The binder covers a surface made largely of β-strands, with a helix alongside, on a CBS domain-containing protein from Propionispora. This surface combines nonpolar side chains and exposed backbone with several charged residues. All structures and binding effects described here come from computation rather than experiment.

The target sequence, possibly one domain of the protein, is: MAVKKIMTSERVYTTVSVQRAERIAEECGVGLVLVEAEVKSGNKYMNDFEVAGPVGNVEKFLVRLKDVEVL

The starting design, an 86-residue minibinder, is: MIRIKLEFISEDEEKSKIRIRVENPKDIRSVFILVTFKVPELGANPNIRPDGKKSFIVTIPREKAPELVEFLKENFNVEISIEREN

Modelled complex:
Amino acid sequence: MAVKKIMTSERVYTTVSVQRAERIAEECGVGLVLVEAEVKSGNKYMNDFEVAGPVGNVEKFLVRLKDVEVL
Amino acid sequence: MIRIKLEFISEDEEKSKIRIRVENPKDIRSVFILVTFKVPELGANPNIRPDGKKSFIVTIPREKAPELVEFLKENFNVEISIEREN
């Protein structure tokens, strides 16, 4: 593949708050935007985000997000 | 063509904060992705964060702001909102 970093984007539904997701995104070096707040999924409300950046950074963001979301 | 509004929220000697708002909420993902992919090409490490459902905020080095604005004008229908001149 090309010499430059490979960029990707992912749509993410999570119960994690906007404020907390922003901190994780900053730590991982990815961009984050809110697509929709408090989307009902079963008996939960979730935030609908798009995250984008270098593939490795996006993967790190997703792992960290799930670690916070465990409960 | 996608319509966006840019607002210069703040500038100091080092950084500019620019709010990018889409006219149609359906366009937020496309604009966000394009900007997020572009900013590293300008040689900047971006801070790109949500600002409600129709906008996001980009914080970049001040000297890179004009390049980002020109890029946006090349790709979108841009309206610029700035503070009143003194």

Each mutant carries several swaps in the binder and is compared with the baseline, the best design up to that point. Residues belong to the binder unless identified as the target's.

## Mutant 1

The combination of F32V, F37L and R49A is predicted to be strongly deleterious. In the baseline, Phe32 of the first helix lies across target Gly31 to Val33 and Glu50 to Ala52, while Phe37 meets target Met7 and Thr8. Arg49, on the third strand, rests against the target helix and hydrogen-bonds to the backbone of target Val30. All three side chains shrink, plausibly leaving gaps, and the mutant cannot be placed reliably on the target.

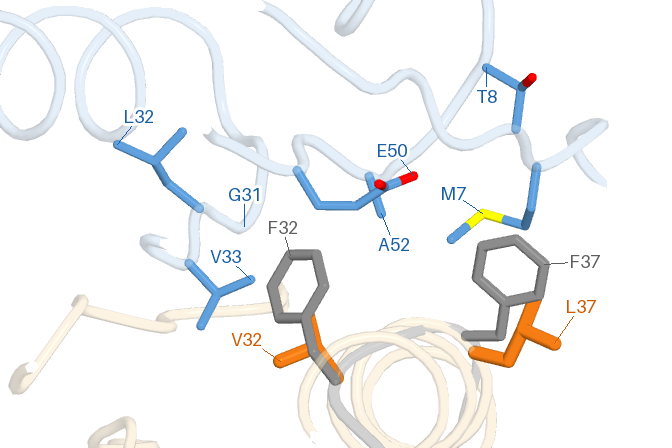
F32V and F37L, overlaid on the earlier design's pose near target Met7, Val33 and Ala52, with old side chains gray, new ones orange and target residues blue. Only one of the repeated predictions is pictured each time, with dashes for its possible hydrogen bonds; the description keeps to bonds found in a majority of the models.

## Mutant 2

With R29Y, I48V and K53Y, predicted binding is much weaker. Baseline Arg29, in the first helix, forms a salt bridge with target Glu50, and loop residue Lys53 forms another with target Glu36. Ile48 makes a backbone hydrogen bond to target Leu32. Tyrosine can replace neither charge, which may contribute, but no dependable complex emerges to show the new contacts.

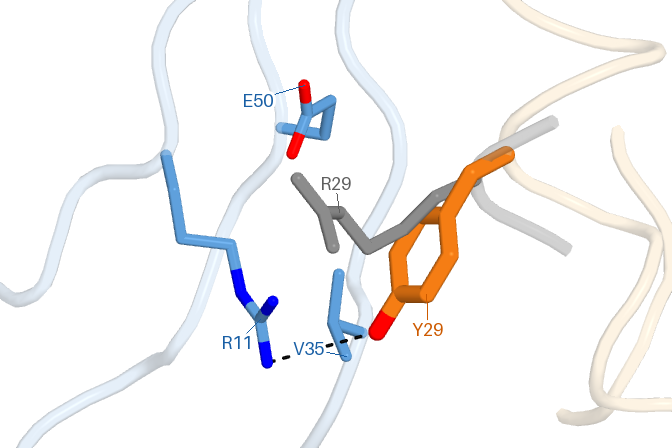
R29Y beside target Arg11, Val35 and Glu50.

## Mutant 3

I33M, F37Y and G52A together are predicted to destabilize the complex severely. In the baseline, helical Ile33 contacts target Ser9 and Glu50, and Gly52 on the third strand grazes target Leu34. Added bulk at Gly52 or a hydroxyl on Phe37 could crowd the interface, although the mutant's position is too uncertain to tell.

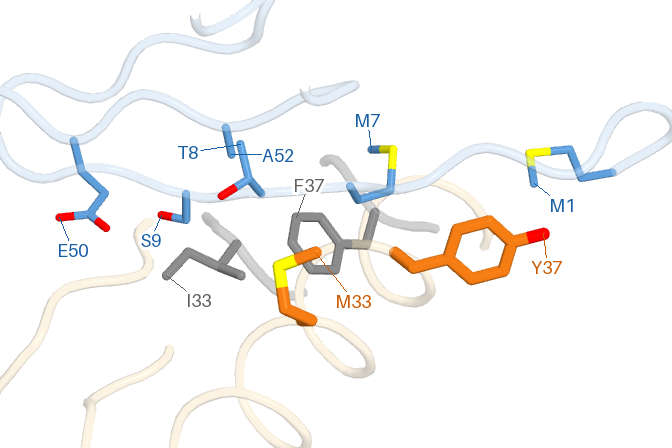
F37Y and I33M near target Met7, Thr8, Ser9 and Glu50.

## Mutant 4

Predicted binding is far weaker for F32I, I33H and I48F. The flat ring of Phe32 gives way to a branched chain, its neighbor becomes more polar, and the strand residue paired with target Leu32 grows. Any of these could disturb the fit, and no credible binding arrangement is found.

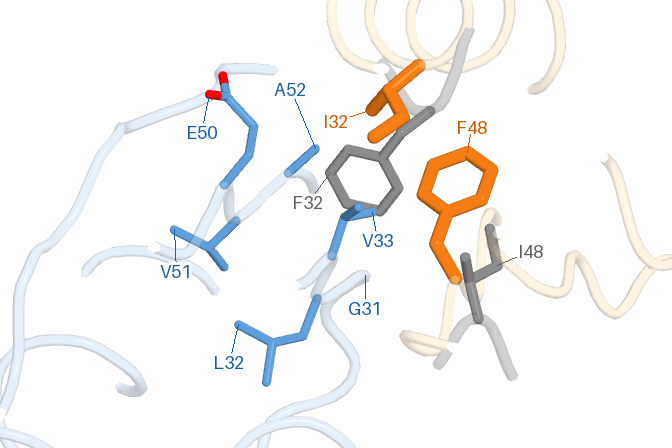
F32I and I48F with target Gly31, Leu32, Val33 and Ala52.

## Mutant 5

The set I33R, I48V and E85L is predicted to be neutral. Arg33 keeps the contacts of isoleucine with target Ser9 and Glu50 and adds a salt bridge to the latter. Val48 retains the backbone bond to target Leu32, and position 85, in a loop, makes no lasting target contact in either form. The extra charge pair brings no net gain in this combination, so the starting design remains the baseline.

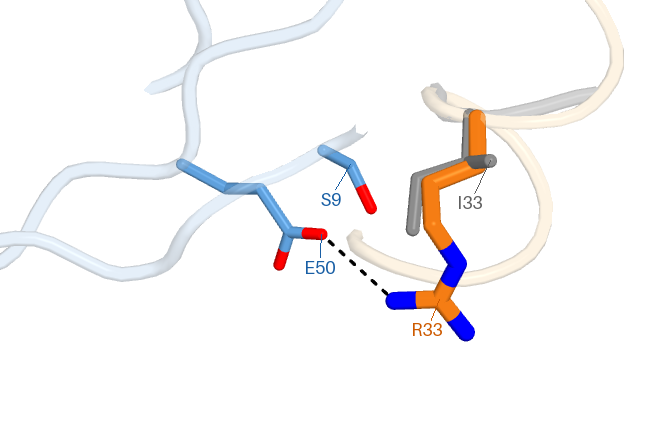
I33R next to target Ser9 and Glu50.

## Mutant 6

Pairing R29N with F32Y is predicted to be highly deleterious. Asparagine is short and uncharged, so it cannot reproduce the salt bridge from Arg29 to target Glu50. Tyrosine keeps the ring at position 32 but brings a hydroxyl into a largely nonpolar site. The complex is no longer well defined, and either swap could be responsible.

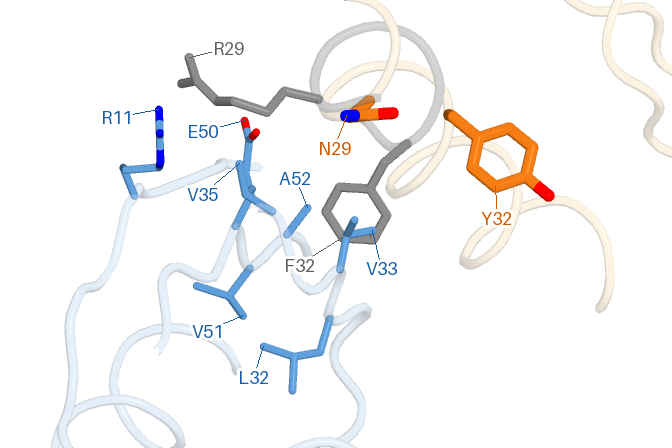
F32Y and R29N near target Arg11, Val33, Glu50 and Ala52.

## Mutant 7

F37Y and F56Y are predicted to destabilize the complex greatly. Baseline Phe37 sits against target Met7 and Thr8, and Phe56, on the fourth strand, against target Val33. Each swap adds only a hydroxyl, yet the model finds no reliable placement. Burying a polar group without a partner is costly, which may apply at one or both sites.

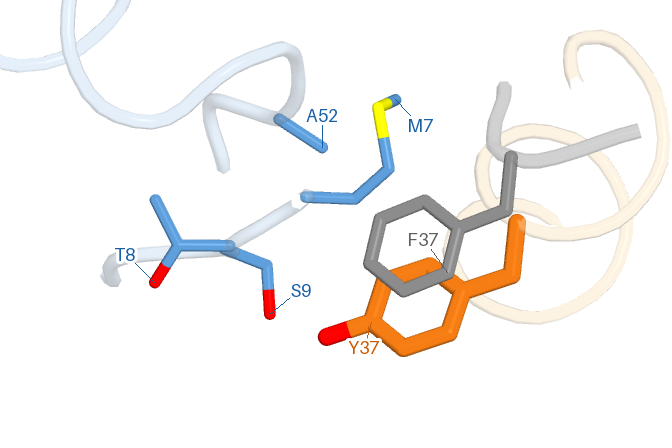
F37Y beside target Met7, Thr8 and Ser9.

## Mutant 8

For F32L, R49K and G52R, predicted binding is much weaker. Leucine preserves the nonpolar character of Phe32 without its broad face, and lysine preserves the charge of Arg49 with less hydrogen-bonding capacity. Arg52 also introduces a long side chain close to target Leu34. With the binding geometry unresolved, these effects cannot be separated.

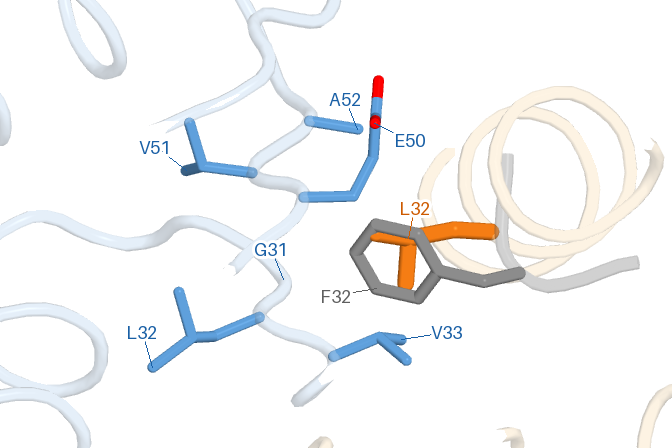
F32L among target Gly31, Leu32, Val33 and Ala52.

## Mutant 9

The pair L6V and I48V is predicted to be beneficial. Position 6, on the first strand, has no persistent target contact before or after. Val48 keeps the backbone bond to target Leu32, while Pro50 loses its contact with target Leu34. The contacts do not explain the gain, which might arise within the binder's own fold. Both swaps enter the baseline.

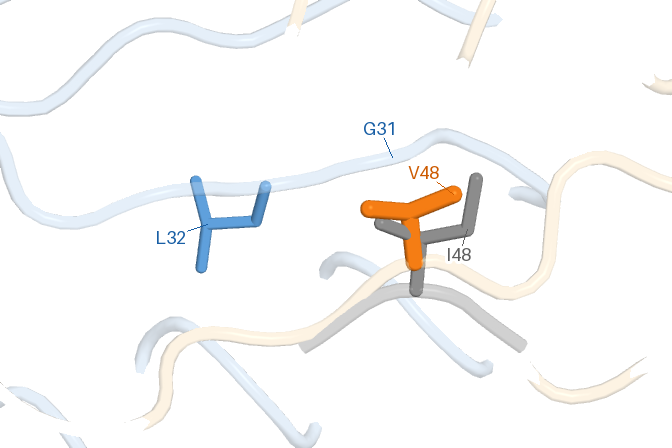
I48V alongside target Gly31 and Leu32.

## Mutant 10

Combining F32Y with K53M is predicted to be strongly deleterious. Methionine removes the charge that pairs Lys53 with target Glu36, and no trustworthy complex is obtained. F32Y also appears in mutant 6, which suggests that the site over target Val33 and Ala52 accepts a hydroxyl poorly, though neither mutant isolates that swap.

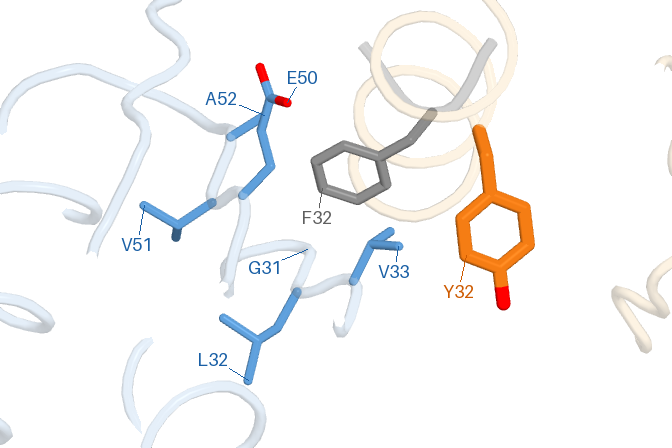
F32Y facing target Leu32, Val33, Glu50 and Ala52.

## Mutant 11

With R29K, P46A and R49F, predicted binding is weaker. Lys29 keeps the salt bridge to target Glu50 and avoids the like charge of target Arg11, but no longer leans on that residue or target Val35. Ala46 gives up the loop's light contacts around target Gly29 to Gly31. Phe49 touches target Glu22 and Glu26 but lacks arginine's hydrogen bond to target Val30.

Ile28 and Pro40 also lose contact with target Val35 and Met7, respectively. Together, these losses appear to outweigh any relief of charge repulsion.

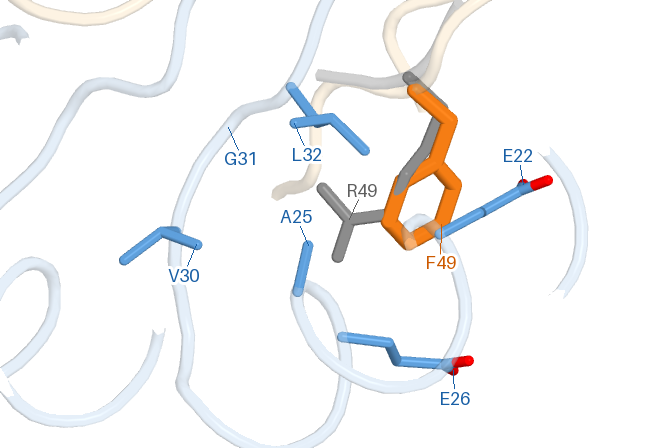
R49F near target Glu22, Ala25, Glu26 and Val30.

## Mutant 12

F32N, F37V and V48I are predicted to destabilize the complex severely, and the binder has no well-defined position. V48I merely restores the starting residue, so the helix swaps are the likelier cause. They remove the rings that cover target Val33 and Ala52 and target Met7 to Ser9, leaving a small amide and a short branched chain.

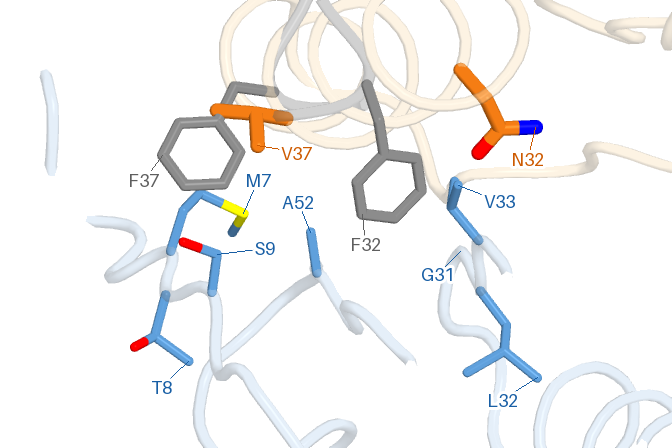
F32N and F37V with target Met7, Thr8, Val33 and Ala52.

## Mutant 13

The swaps F32Q, V48N and K53W are predicted to be highly deleterious. Polar amides replace both the Phe32 ring and the valine paired with target Leu32, and asparagine favors strands less than valine does. Tryptophan also removes the charge facing target Glu36. Each is a plausible cost, but the mutant's contacts cannot be modelled reliably.

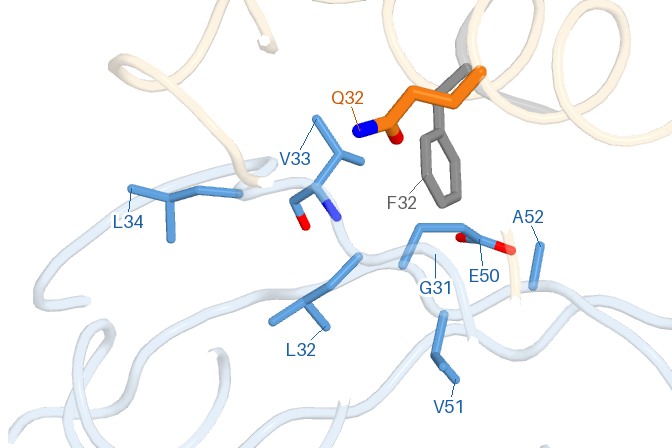
F32Q, overlaid on the earlier design's pose, near target Leu32, Val33 and Ala52.

## Mutant 14

Predicted binding is far weaker with R49Y and S55D. Baseline Arg49 lies along target Ala25 and Glu26 and bonds to the backbone of target Val30, while Ser55, on the fourth strand, brushes target Val33. Both swaps make the binder more negative near an acidic surface, which may be why no convincing complex forms in the model.

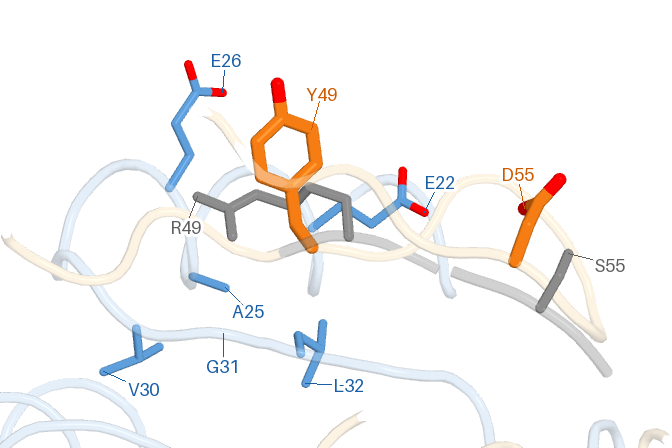
R49Y and S55D, shown with target Glu22, Glu26 and Val30.

## Mutant 15

F8Y, P25K and K53G together are predicted to stabilize the complex. Position 8, on the first strand, stays clear of the target. Lys25, in the first helix, lightly touches target Val35 and Glu36, where proline had no steady contact. Gly53 gives up the salt bridge to target Glu36 and only skims target Leu34 and Val35, so that bridge appears dispensable here.

Pro46 gains side-chain contact with target Val30 and a backbone hydrogen bond with target Gly31, while Ile28 loses target Val35. A flexible glycine may let the adjoining strand settle differently, but no swap can be credited alone. All three are carried forward.

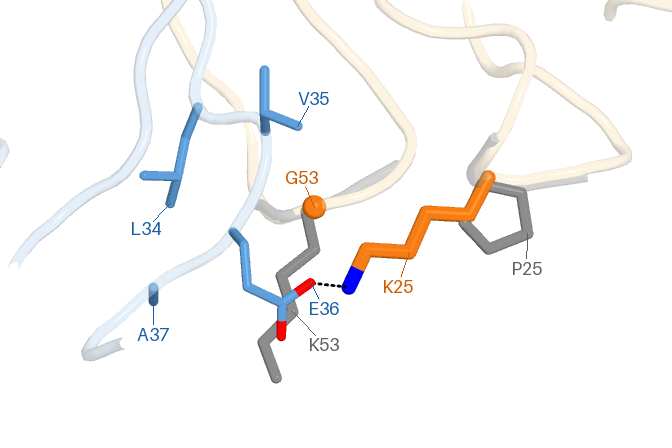
K53G and P25K near target Leu34, Val35 and Glu36.

## Mutant 16

With R21I, I28L and N45P, predicted binding is stronger. Leu28, in the first helix, contacts target Val33 as isoleucine did. Position 21 on the second strand and position 45 in a loop have no steady target contact in either form. Lys25 now hydrogen-bonds to the backbone of target Val35. The swaps may act indirectly, since leucine suits helices, isoleucine suits strands and proline stiffens loops. This mutant becomes the baseline.

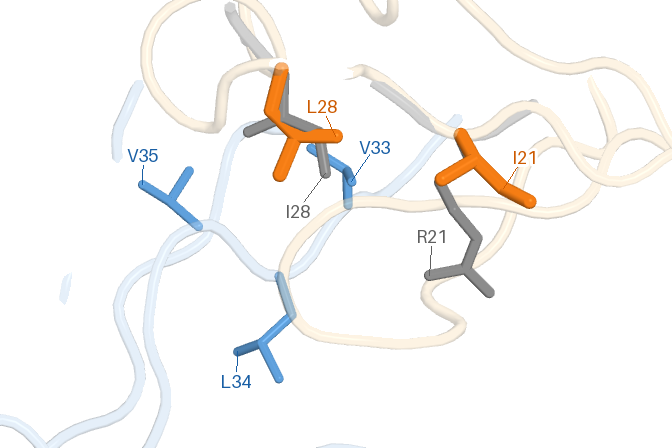
I28L and R21I, shown with target Val33, Leu34 and Val35.

## Mutant 17

D51G, K54P and E63N are predicted to be neutral as a group. None of these positions, in the third strand, a loop and the second helix, engages the target before or after. Arg29 gains close contact with target Glu50, and Arg49 trades its packing against target Glu26 for a salt bridge. However, Lys25 loses its hydrogen bond and Pro46 leaves target Gly29. The changes seem to offset one another, and the baseline stands.

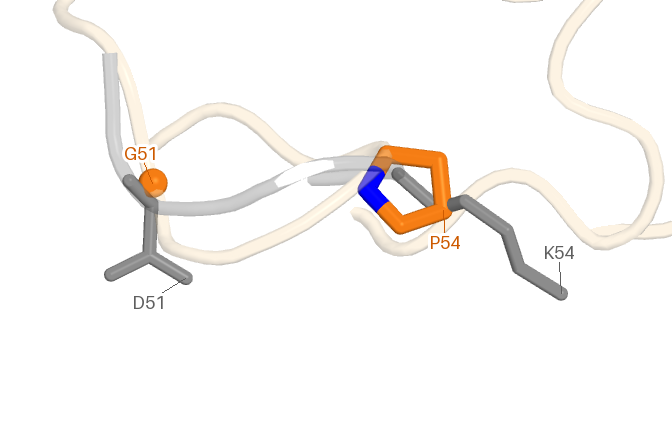
D51G and K54P, with no target residue near enough to be drawn.

## Mutant 18

The combination of L28I, V48L and P50W is predicted to be strongly deleterious. Ile28 still meets target Val33, and Leu48 keeps the backbone bond to target Leu32. On the third strand, Trp50 retains target Val18, Val33 and Leu34 and adds a backbone bond to target Leu32, but loses proline's packing against that residue and target Glu22.

Pro46 shifts from target Gly29 to target Gly53, and the Lys25 hydrogen bond disappears. The bulkier strand residues may displace the binder, at a cost the new bond does not repay.

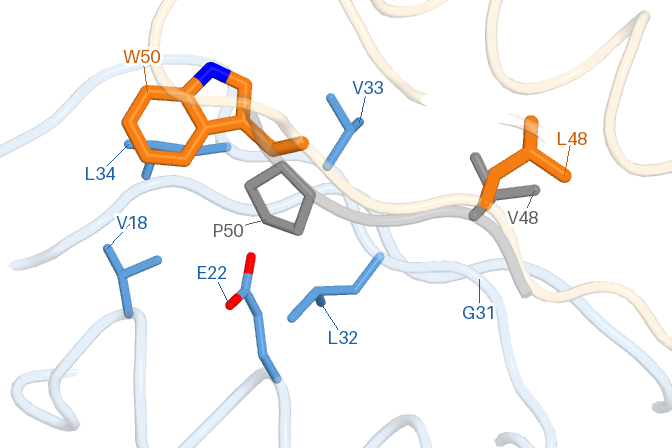
P50W and V48L among target Val18, Glu22, Leu32 and Leu34.

## Mutant 19

N24K with T36V is predicted to be deleterious. Loop position 24 has no lasting target contact in either form, and Val36, in the first helix, touches target Ala52 just as threonine does. The contacts leave the result unexplained, though the lost hydroxyl or the added charge just before the helix may matter. Neither swap is kept.

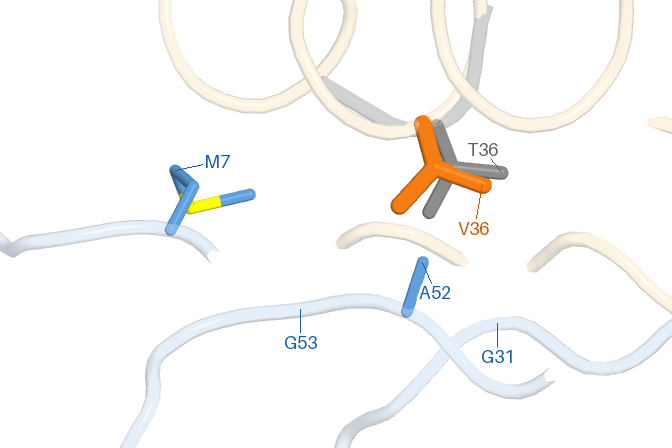
T36V near target Met7, Gly31, Ala52 and Gly53.

## What the predictions favor

The best design overall is mutant 16, which carries L6V, F8Y, R21I, P25K, I28L, N45P, I48V and K53G. Its interface is modelled with confidence, and its predicted binding is much stronger than that of the starting design.

Its sequence is: MIRIKVEYISEDEEKSKIRIIVENKKDLRSVFILVTFKVPELGAPPNVRPDGGKSFIVTIPREKAPELVEFLKENFNVEISIEREN

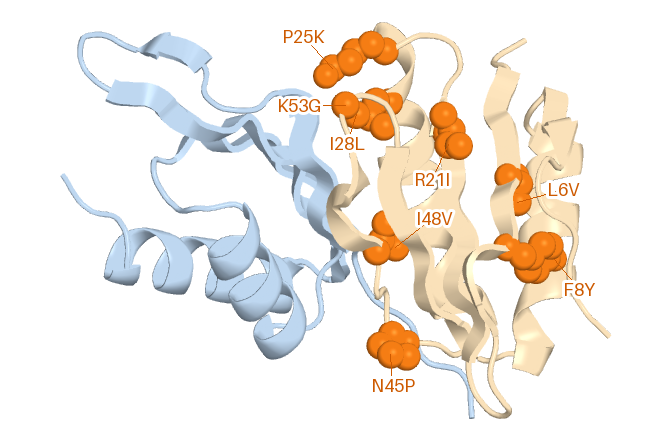
The final complex, with the target pale blue, the binder pale orange and side chains that differ from the start as orange spheres.

The predictions favor a nonpolar core on the target's strands. Phe32 covers the patch around target Val33 and Ala52, Phe37 meets target Met7 and Thr8, and Leu28 and Phe56 add to the cover on target Val33. Thr36 rests on target Ala52, while position 33 accommodates isoleucine or arginine beside target Glu50. Along the binder's third strand and the preceding loop, compact residues are preferred: Pro46 at target Gly29 and Val30, Val48 backbone-bonded to target Leu32, and Pro50 between the target's strand and helix.

Long, basic side chains suit the edges. Arg29 pairs with target Glu50 despite the nearby target Arg11, while Arg49 and Lys25 bond to the backbones of target Val30 and Val35. Position 53 can be glycine, without a salt bridge to target Glu36.

The predictions disfavor shrinking the interface phenylalanines or making them polar, replacing Arg29 or Arg49, and adding bulk at positions 48, 50 or 52. Because swaps are always tested in groups, these preferences are inferences from combinations rather than established effects of single residues.